The target is a DUF302 domain-containing protein from Desulfovibrionaceae, and the sequence used here may be a single domain of it. The site considered is one helix of the target together with nearby loops.

Target sequence: MSGNMFIHAECRCSVDEAVRVLKARLSGKNIPLFAEFDHKLNAESVGMDMPGATVLVFGNPALGTGLMLKAPSLALDLPLRILVREEGGGCRLSCRDACALAREHGLDEHDETVGRLNALLRELLQGIQ

The starting design is a minibinder of 75 residues: SEEAVRARMEELISDMEAQLKEGVNPKYARIFYEFVEDELAKLEKEVEGYPELEELLERLRSDFEAFKKEVEALQ

Predicted starting complex, target first:
């Protein structure tokens, strides 16, 4: 349990398709998308190349503020992020395990909000083809 | 796979029905609307020959028409 820093999922689709699905999931659940960082595109802008890697930054400010009031150091690690990167013929999705993150910042890992965030993260990452 | 197609439709139905019940959020509605529109076009072929999935698609279409009206009312 304590060794699980991340939640991972794999999919057979491209990075772009996985990102499209994730954006639609966030939108369908009324979850703000704050930023998107396309590392491959950024690398190309300086004449370099890398496998696809896109980060989506998202969250609910009301929930985030509540957690940061309990554990101010969480401001370093919020809002939440999902990484979608090329792996083999498809992609791999990754995010921080919210319970592990909470423990690192001295917050009760059994906090009800932390548990709901972790369940949401698993729901967002699952079942992308 | 049939399971994947069913799960995808059930997720879209669940999200749309929640928004129809609680109120469509104008900030995100356009993105979700466009995604569902594209998915419906793909799903028509994926459900062919599977009556249970075809019925689920009809429910998704019905929900989408209601959702579409709510999104258009926000324009």
């Amino acid at each position: 349990m304590s060794g699980n820093m991340f939640i991972h999922a794999e999919c057979r689709c491209s990075v772009d398709e996985a990102v499209r699905v994730l954006k639609a999931r966030l939108s369908g659940k009324n979850i703000p998308l704050f930023a998107e960082f396309d590392h491959k595109l950024n690398a190309e802008s300086v004449g370099m190349d890398m496998p696809g890697a896109t980060v989506l930054v998202f969250g609910n400010p009301a929930l985030g503020t509540g957690l940061m009031l309990k554990a101010p150091s969480l401001a370093l690690d919020l809002p939440l992020r999902i990484l979608v990167r090329e792996e083999g013929g498809g992609c791999r999705l990754s995010c921080r395990d919210a319970c592990a993150l909470a423990r690192e910042h001295g917050l009760d890992e059994h906090d009800e909000t932390v548990g709901r965030l972790n369940a949401l993260l698993r729901e967002l990452l699952q079942g992308i083809q | 796979s049939e399971e994947a197609v069913r799960a995808r439709m059930e997720e879209l139905i669940s999200d749309m029905e929640a928004q129809l019940k609680e109120g469509v959020n104008p900030k995100y509605a356009r993105i979700f609307y466009e995604f569902v529109e594209d998915e419906l076009a793909k799903l028509e072929k994926e459900v062919e020959g599977y009556p249970e999935l075809e019925e689920l698609l009809e429910r998704l279409r019905s929900d989408f028409e209601a959702f579409k009206k709510e999104v258009e009312a926000l324009q």

The helical part of the site comprises target residues E17, R20, V21, K23, A24, R25, S27, G28 and K29, and the loops add C13, N30, P32, G127 and Q129. Every structure and binding outcome below comes from computation, not from experiment. Each round alters the best design so far, called the reference, and is compared with it. The first reference is the starting design, which cannot be placed on the target with confidence.

In round 1, the F32S variant is predicted to engage the target less strongly than the reference does. The change replaces an aromatic ring on binder helix 2 with a small hydroxyl side chain. A loss of nonpolar surface may be responsible, but neither design has a reliable pose in which to check this, and F32 stays.

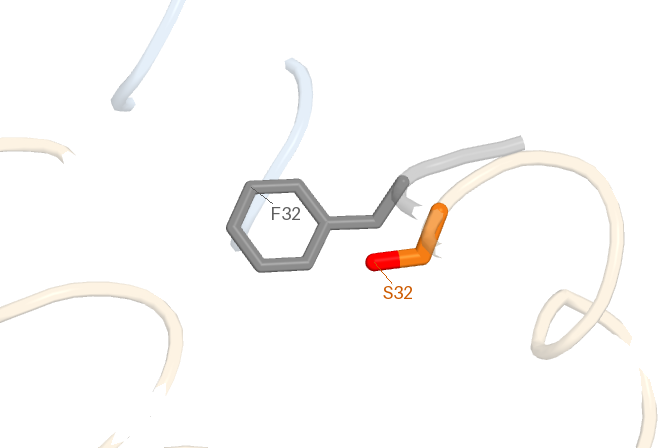
Close-up of F32S, with the old side chain in gray and the new one in orange; target residues, blue in these views, are here too distant to be drawn. Throughout, dashed lines are the polar contacts of just the one model drawn; the discussion ignores those that don't recur across predictions.

With Y28D in round 2, the predicted affinity for the target falls. A large aromatic residue on binder helix 2 gives way to a short, negatively charged one. The placement of the binder is uncertain both before and after, so no particular contact can be held responsible. The change is discarded.

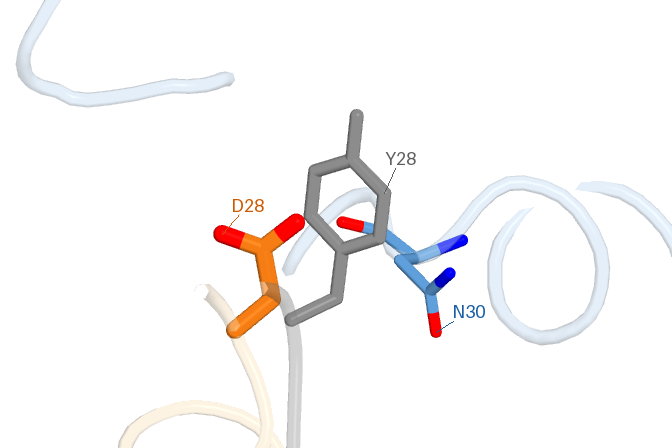
Close-up of Y28D with target N30, the old binder superposed on the new pose.

Computationally, the binder carrying Q19T in round 3 compares unfavorably with the reference. Threonine keeps this position on binder helix 1 polar, but it is shorter than glutamine and its branched side chain is generally less suited to a helix. Without a dependable model of either complex, these remain only possible causes. Q19 is retained.

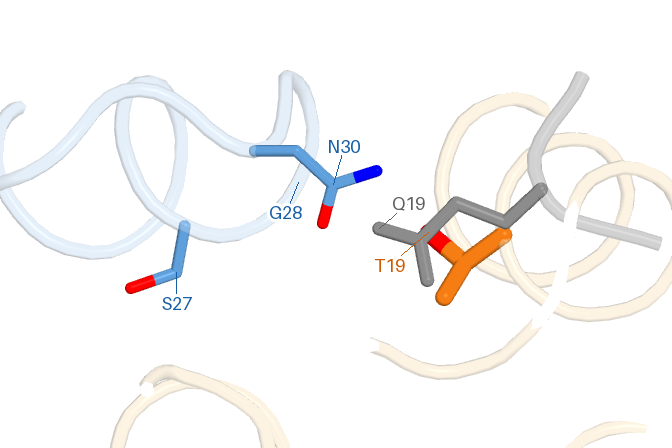
Close-up of Q19T with target S27, G28 and N30.

If D15Y is made, as in round 4, the binder is expected to bind worse. The change removes a negative charge from binder helix 1 and puts a bulky ring in its place. The binder still has no well-defined position on the target, which leaves the result unexplained, and D15 remains.

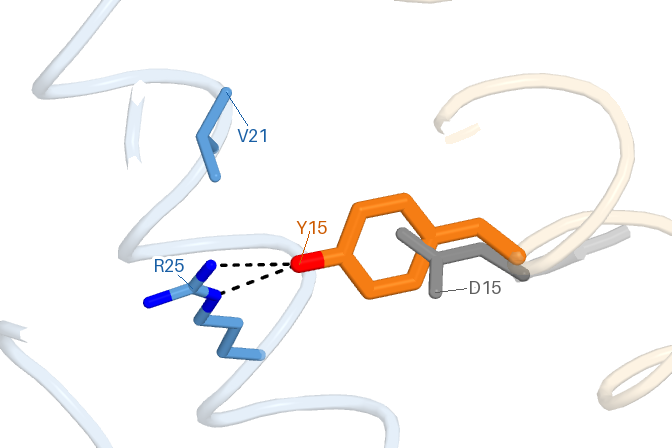
Close-up of D15Y with target V21 and R25, the old binder superposed on the new pose.

Round 5 changes the binder by Y28Q and F32L together, and what follows is a predicted impairment of binding. Binder helix 2 loses two aromatic rings, one to a polar amide and one to a smaller aliphatic group. Neither complex is modelled reliably, and the effects of the two changes cannot be separated. Both are dropped.

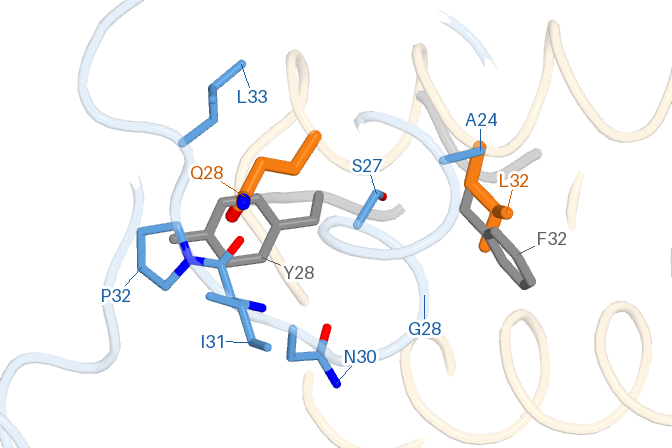
Close-up of Y28Q and F32L with target A24, S27, G28, N30, I31, P32 and L33.

The Q19M variant of round 6 engages the target less strongly than the reference in the computed comparison. Methionine has roughly the reach of glutamine and suits a helix well, but lacks the amide. Since threonine also fares poorly here, the amide itself may matter, although there is no trustworthy pose to show how. The reference is unchanged.

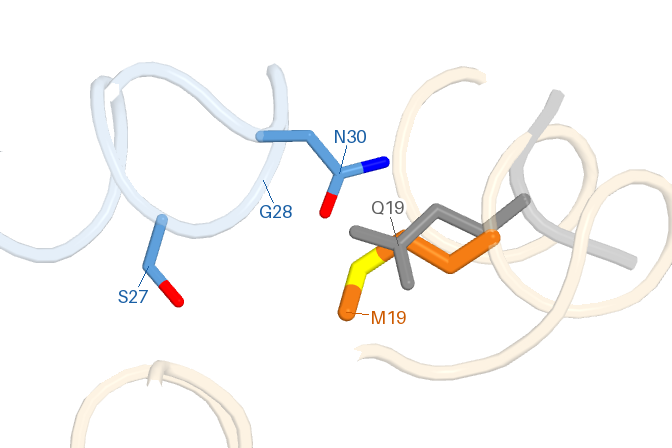
Close-up of Q19M with target S27, G28 and N30.

With Y28E in round 7, the modelled affinity drops. Glutamate carries the same charge as the aspartate tried earlier, on a longer side chain that is more favorable in helices, and the docking remains uncertain. Every variant lacking binder Y28 has done worse, which suggests that the tyrosine is useful. It is kept.

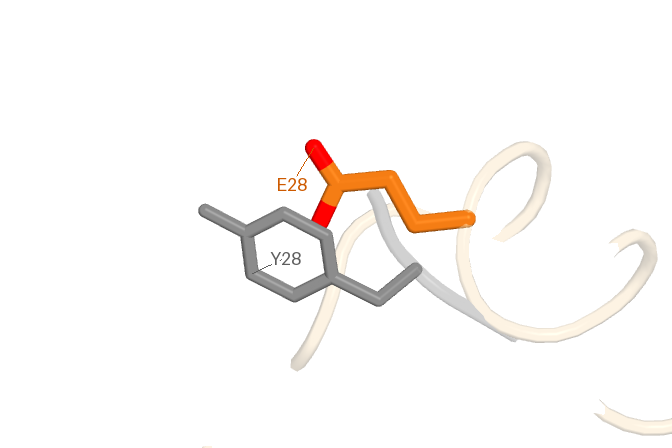
Close-up of Y28E, the old binder superposed on the new pose, with no target residue near enough to be drawn.

In round 8, the binder carrying K42W is computed to bind less favorably than the reference. A flexible, positively charged side chain on binder helix 2 becomes a large indole. The added nonpolar surface does not settle the binder into a defined pose, so contacts offer no explanation. The starting design remains the reference.

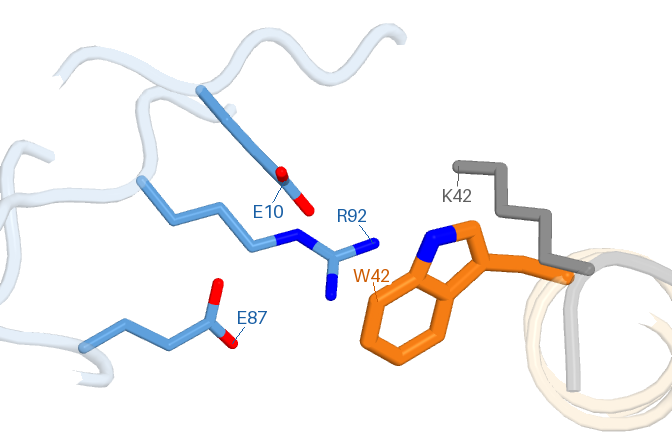
Close-up of K42W with target E10, E87 and R92, the old binder superposed on the new pose.

If R8Y is made, as in round 9, the binder is predicted to bind better. The complex can now be modelled with confidence, and Y8, on binder helix 1, rests against target R20, V21 and A24. The valine, the alanine and the aliphatic stem of the arginine offer a nonpolar patch on a helix rich in basic residues. An uncharged side chain plausibly suits that patch better than another arginine does. This variant becomes the reference.

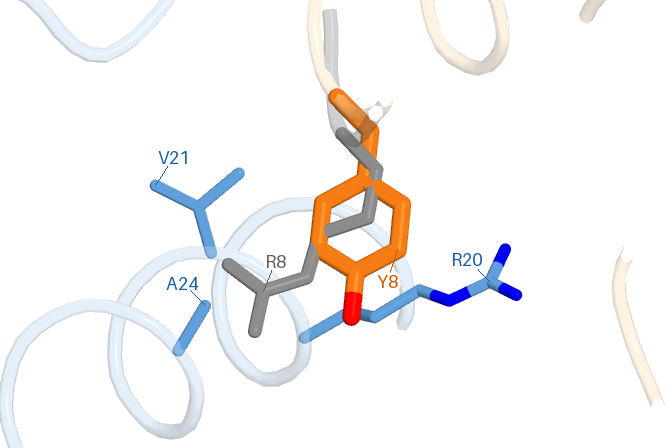
Close-up of R8Y with target R20, V21 and A24, the old binder superposed on the new pose.

Round 10 changes the binder by A29I, and the predicted consequence is a large impairment. In the reference, A29 on binder helix 2 only grazes target N30, whereas with isoleucine the binder can no longer be placed reliably. The larger, branched side chain may crowd the target loop or disturb the packing of the binder's own helices. A29 is retained.

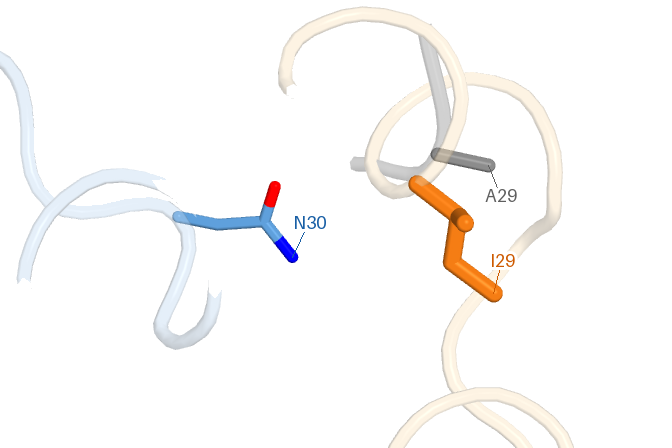
Close-up of A29I with target N30, the variant superposed on the earlier design's pose.

The Y8K variant of round 11 is predicted to engage the target about as strongly as the reference does. Where the tyrosine lies against target R20, V21 and A24, the lysine makes no consistent contact, and the binder shifts. The backbone of binder S1 loses its hydrogen bond to target E17, and binder A4 and F35 lose their packing against target E17 and K23, respectively.

In exchange, binder D15 meets target G28 and forms a salt bridge with target K29, while binder Q19 hydrogen-bonds to the backbone of target S27. The gains appear to offset the losses, so a similar outcome here conceals a rearranged interface. The reference keeps Y8.

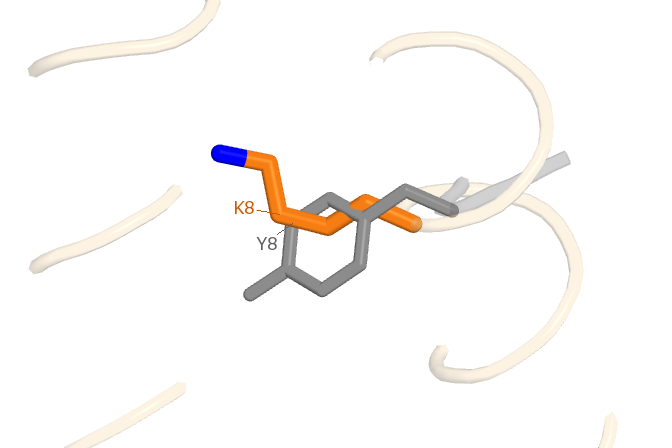
Close-up of Y8K, the old binder superposed on the new pose, with no target residue near enough to be drawn.

With M16L and I31T in round 12, the predicted affinity rises. Position 16, on binder helix 1, has no persistent contact with the target as either methionine or leucine. On binder helix 2, I31 brushes target S27, and the smaller, polar T31 brushes both S27 and N30. Such marginal contacts do not account for the gain, and neither change can be credited alone. Both are carried forward.

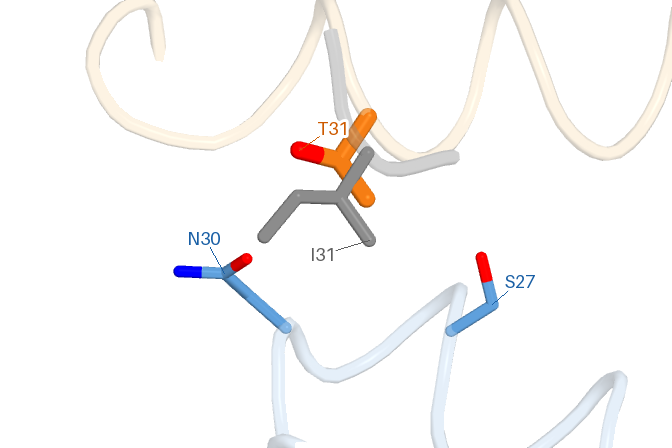
Close-up of I31T with target S27 and N30.

Computationally, the binder carrying E11S in round 13 binds far less favorably than the reference. E11, on binder helix 1, lies against target V21 and R25 and forms a salt bridge with that arginine. Serine has neither the charge nor the reach of glutamate, and with it the pose becomes uncertain. This design seems to depend on the glutamate to hold its position, and E11 stays in the reference.

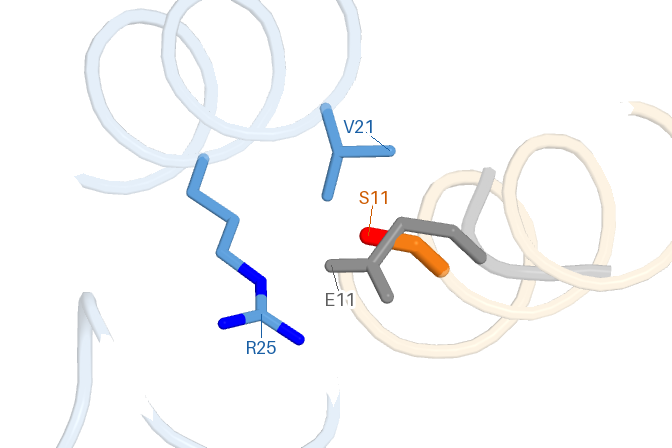
Close-up of E11S with target V21 and R25.

If E3F is made, as in round 14, the binder is expected to bind better. Near the start of binder helix 1, E3 makes only glancing contact with target R12, whereas F3 packs against Q129, the last residue of the target sequence. Farther along the helix, binder D15 gains contact with target G28, and binder Q19 gains a hydrogen bond to target N30. The ring may provide a broader packing surface at the edge of the site and so help seat the whole helix. F3 is adopted.

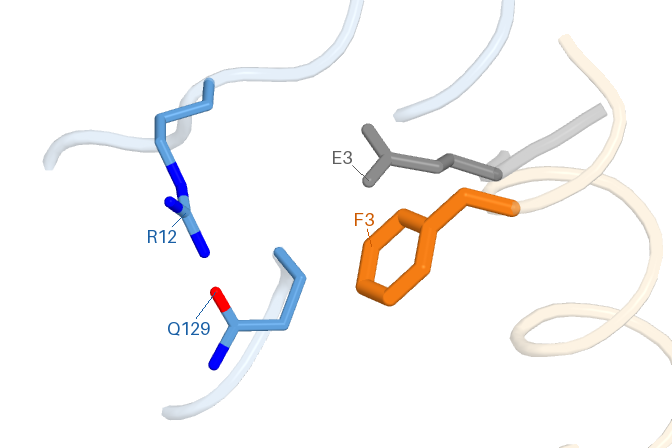
Close-up of E3F with target R12 and Q129.

Round 15 changes the binder by Y8L, and the modelled result is enhanced binding. Leucine keeps the contacts with target R20 and V21 but gives up the one with A24. That target alanine is now met by binder E11 and L12, and E39 on binder helix 2 comes to lie against target R20. A likely reading is that the more compact side chain still covers the nonpolar patch while letting its neighbors approach. L8 enters the reference.

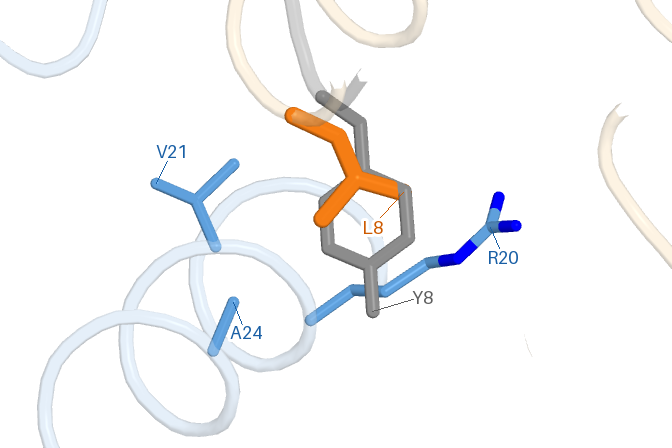
Close-up of Y8L with target R20, V21 and A24.

In round 16, the E11S variant is predicted to engage the target more strongly than the reference does. The glutamate's packing against target V21, A24 and R25 and its salt bridge with R25 are replaced by a hydrogen bond from serine to R25. Binder D15 also gains a salt bridge with target K29. S11 is carried forward.

The same change is strongly unfavorable in round 13, and the two backgrounds differ only by E3F and Y8L. Those changes may secure the helix well enough that a short polar residue can serve at binder position 11. The effect of a substitution therefore depends on the design that receives it.

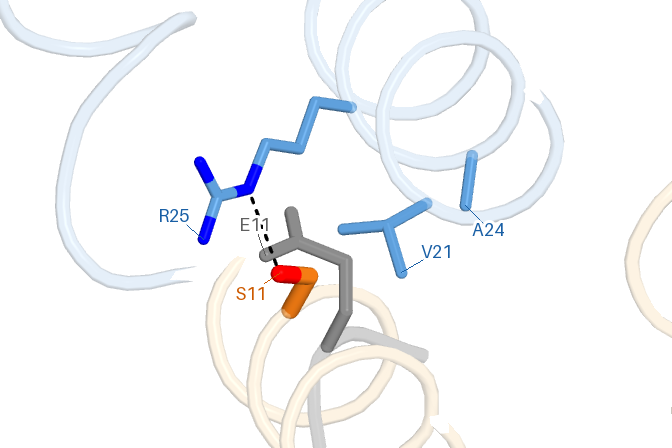
Close-up of E11S with target V21, A24 and R25.

With F32W in round 17, the computed affinity falls. Tryptophan sits against target S27 and G28 just as phenylalanine does, but contacts disappear elsewhere. Binder S11 loses its hydrogen bond to target R25, binder L12 leaves target A24, and binder Y28 leaves target P32. Serine and glycine present a shallow surface, on which the larger ring may prop the binder away from the target. F32 is retained.

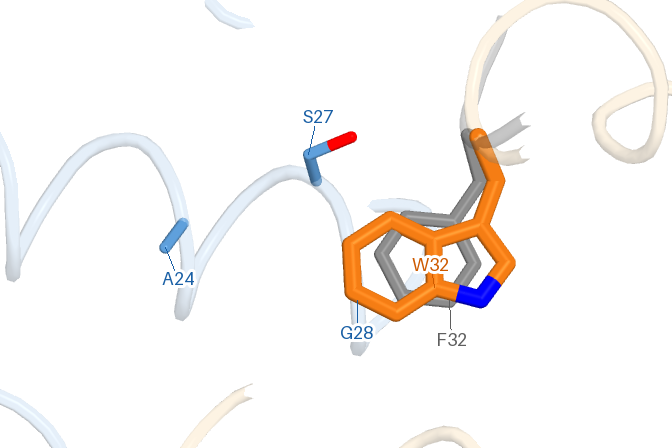
Close-up of F32W with target A24, S27 and G28.

In round 18, the binder carrying L12V is computed to bind much less favorably than the reference. L12, on binder helix 1, packs against target A24, and the valine variant has no dependable pose. Valine is also nonpolar, but it is probably too short to reach so small a partner, and its branching near the backbone may weaken the helix. The change is rejected.

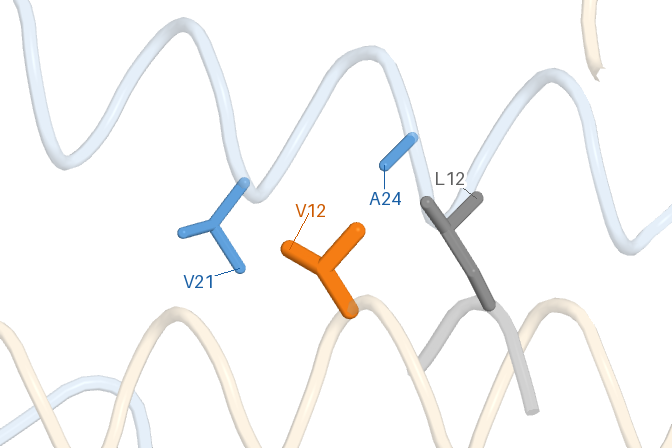
Close-up of L12V with target V21 and A24, the variant superposed on the earlier design's pose.

If L8F is made, as in round 19, the binder is predicted to bind far worse. Leucine fits against target R20 and V21, whereas with phenylalanine the placement of the binder becomes uncertain. Aromatic character alone cannot be the reason, because tyrosine supports a defined pose at this position in earlier designs. The interface that has since formed around binder L8 and S11 may no longer leave room for a rigid ring. L8 stays.

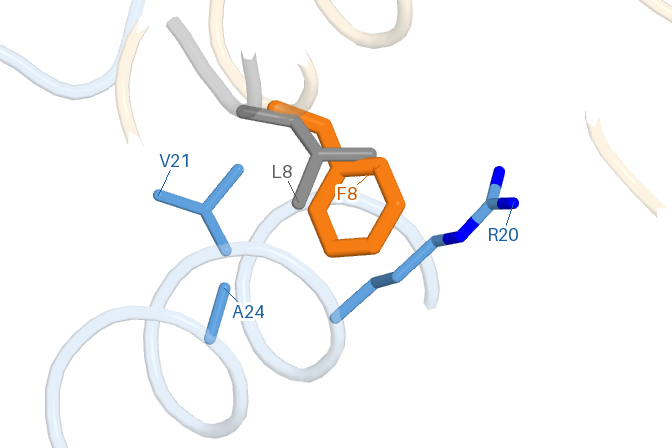
Close-up of L8F with target R20, V21 and A24.

The best design overall is that of round 16, which differs from the start by E3F, R8L, E11S, M16L and I31T. It is predicted to bind far better than the starting design, and its interface is modelled with confidence.

Final sequence: SEFAVRALMESLISDLEAQLKEGVNPKYARTFYEFVEDELAKLEKEVEGYPELEELLERLRSDFEAFKKEVEALQ

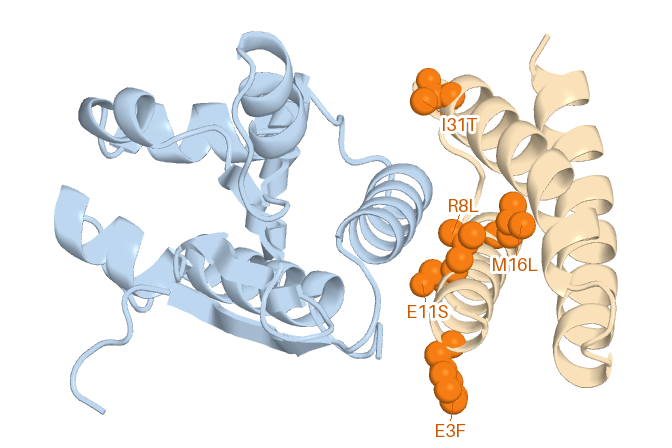
The whole final complex, with the target in pale blue, the binder in pale orange and the side chains that differ from the start as orange spheres.

For this target, the predictions favor a binder that covers the small nonpolar patch at target V21 and A24 with closely fitting aliphatic side chains. On binder helix 1, L8 meets target R20 and V21, A7 meets V21, and L12 reaches A24. Polar partners border this patch: binder S11 hydrogen-bonds to target R25, binder D15 pairs with target K29, and the amide of binder Q19 bonds, in the final model, to the backbone of target G28. At the other end of the helix, an aromatic residue at binder position 3 is favored against target Q129.

Binder helix 2 contributes aromatic packing, with Y28 against target N30 and P32, F32 against target S27 and G28, and F35 against target K23, A24 and S27. Binder E39 and E46 form salt bridges with target R20, and binder S1 and A4 contact target E17. The roles of binder S1, A4, A7, F35, E39 and E46 rest on the modelled structures alone, since none is varied.

The predictions disfavor shortening binder L12, enlarging A29 to isoleucine, placing phenylalanine at position 8 or tryptophan at 42, and making the replacements tried at D15, Q19 and Y28. At binder position 32, phenylalanine is preferred to both serine and tryptophan, and serine at 11 is favored only in the design that already has F3 and L8. Overall, they favor nonpolar side chains sized to a shallow surface, flanked by acidic and hydrogen-bonding groups that complement the target's basic residues.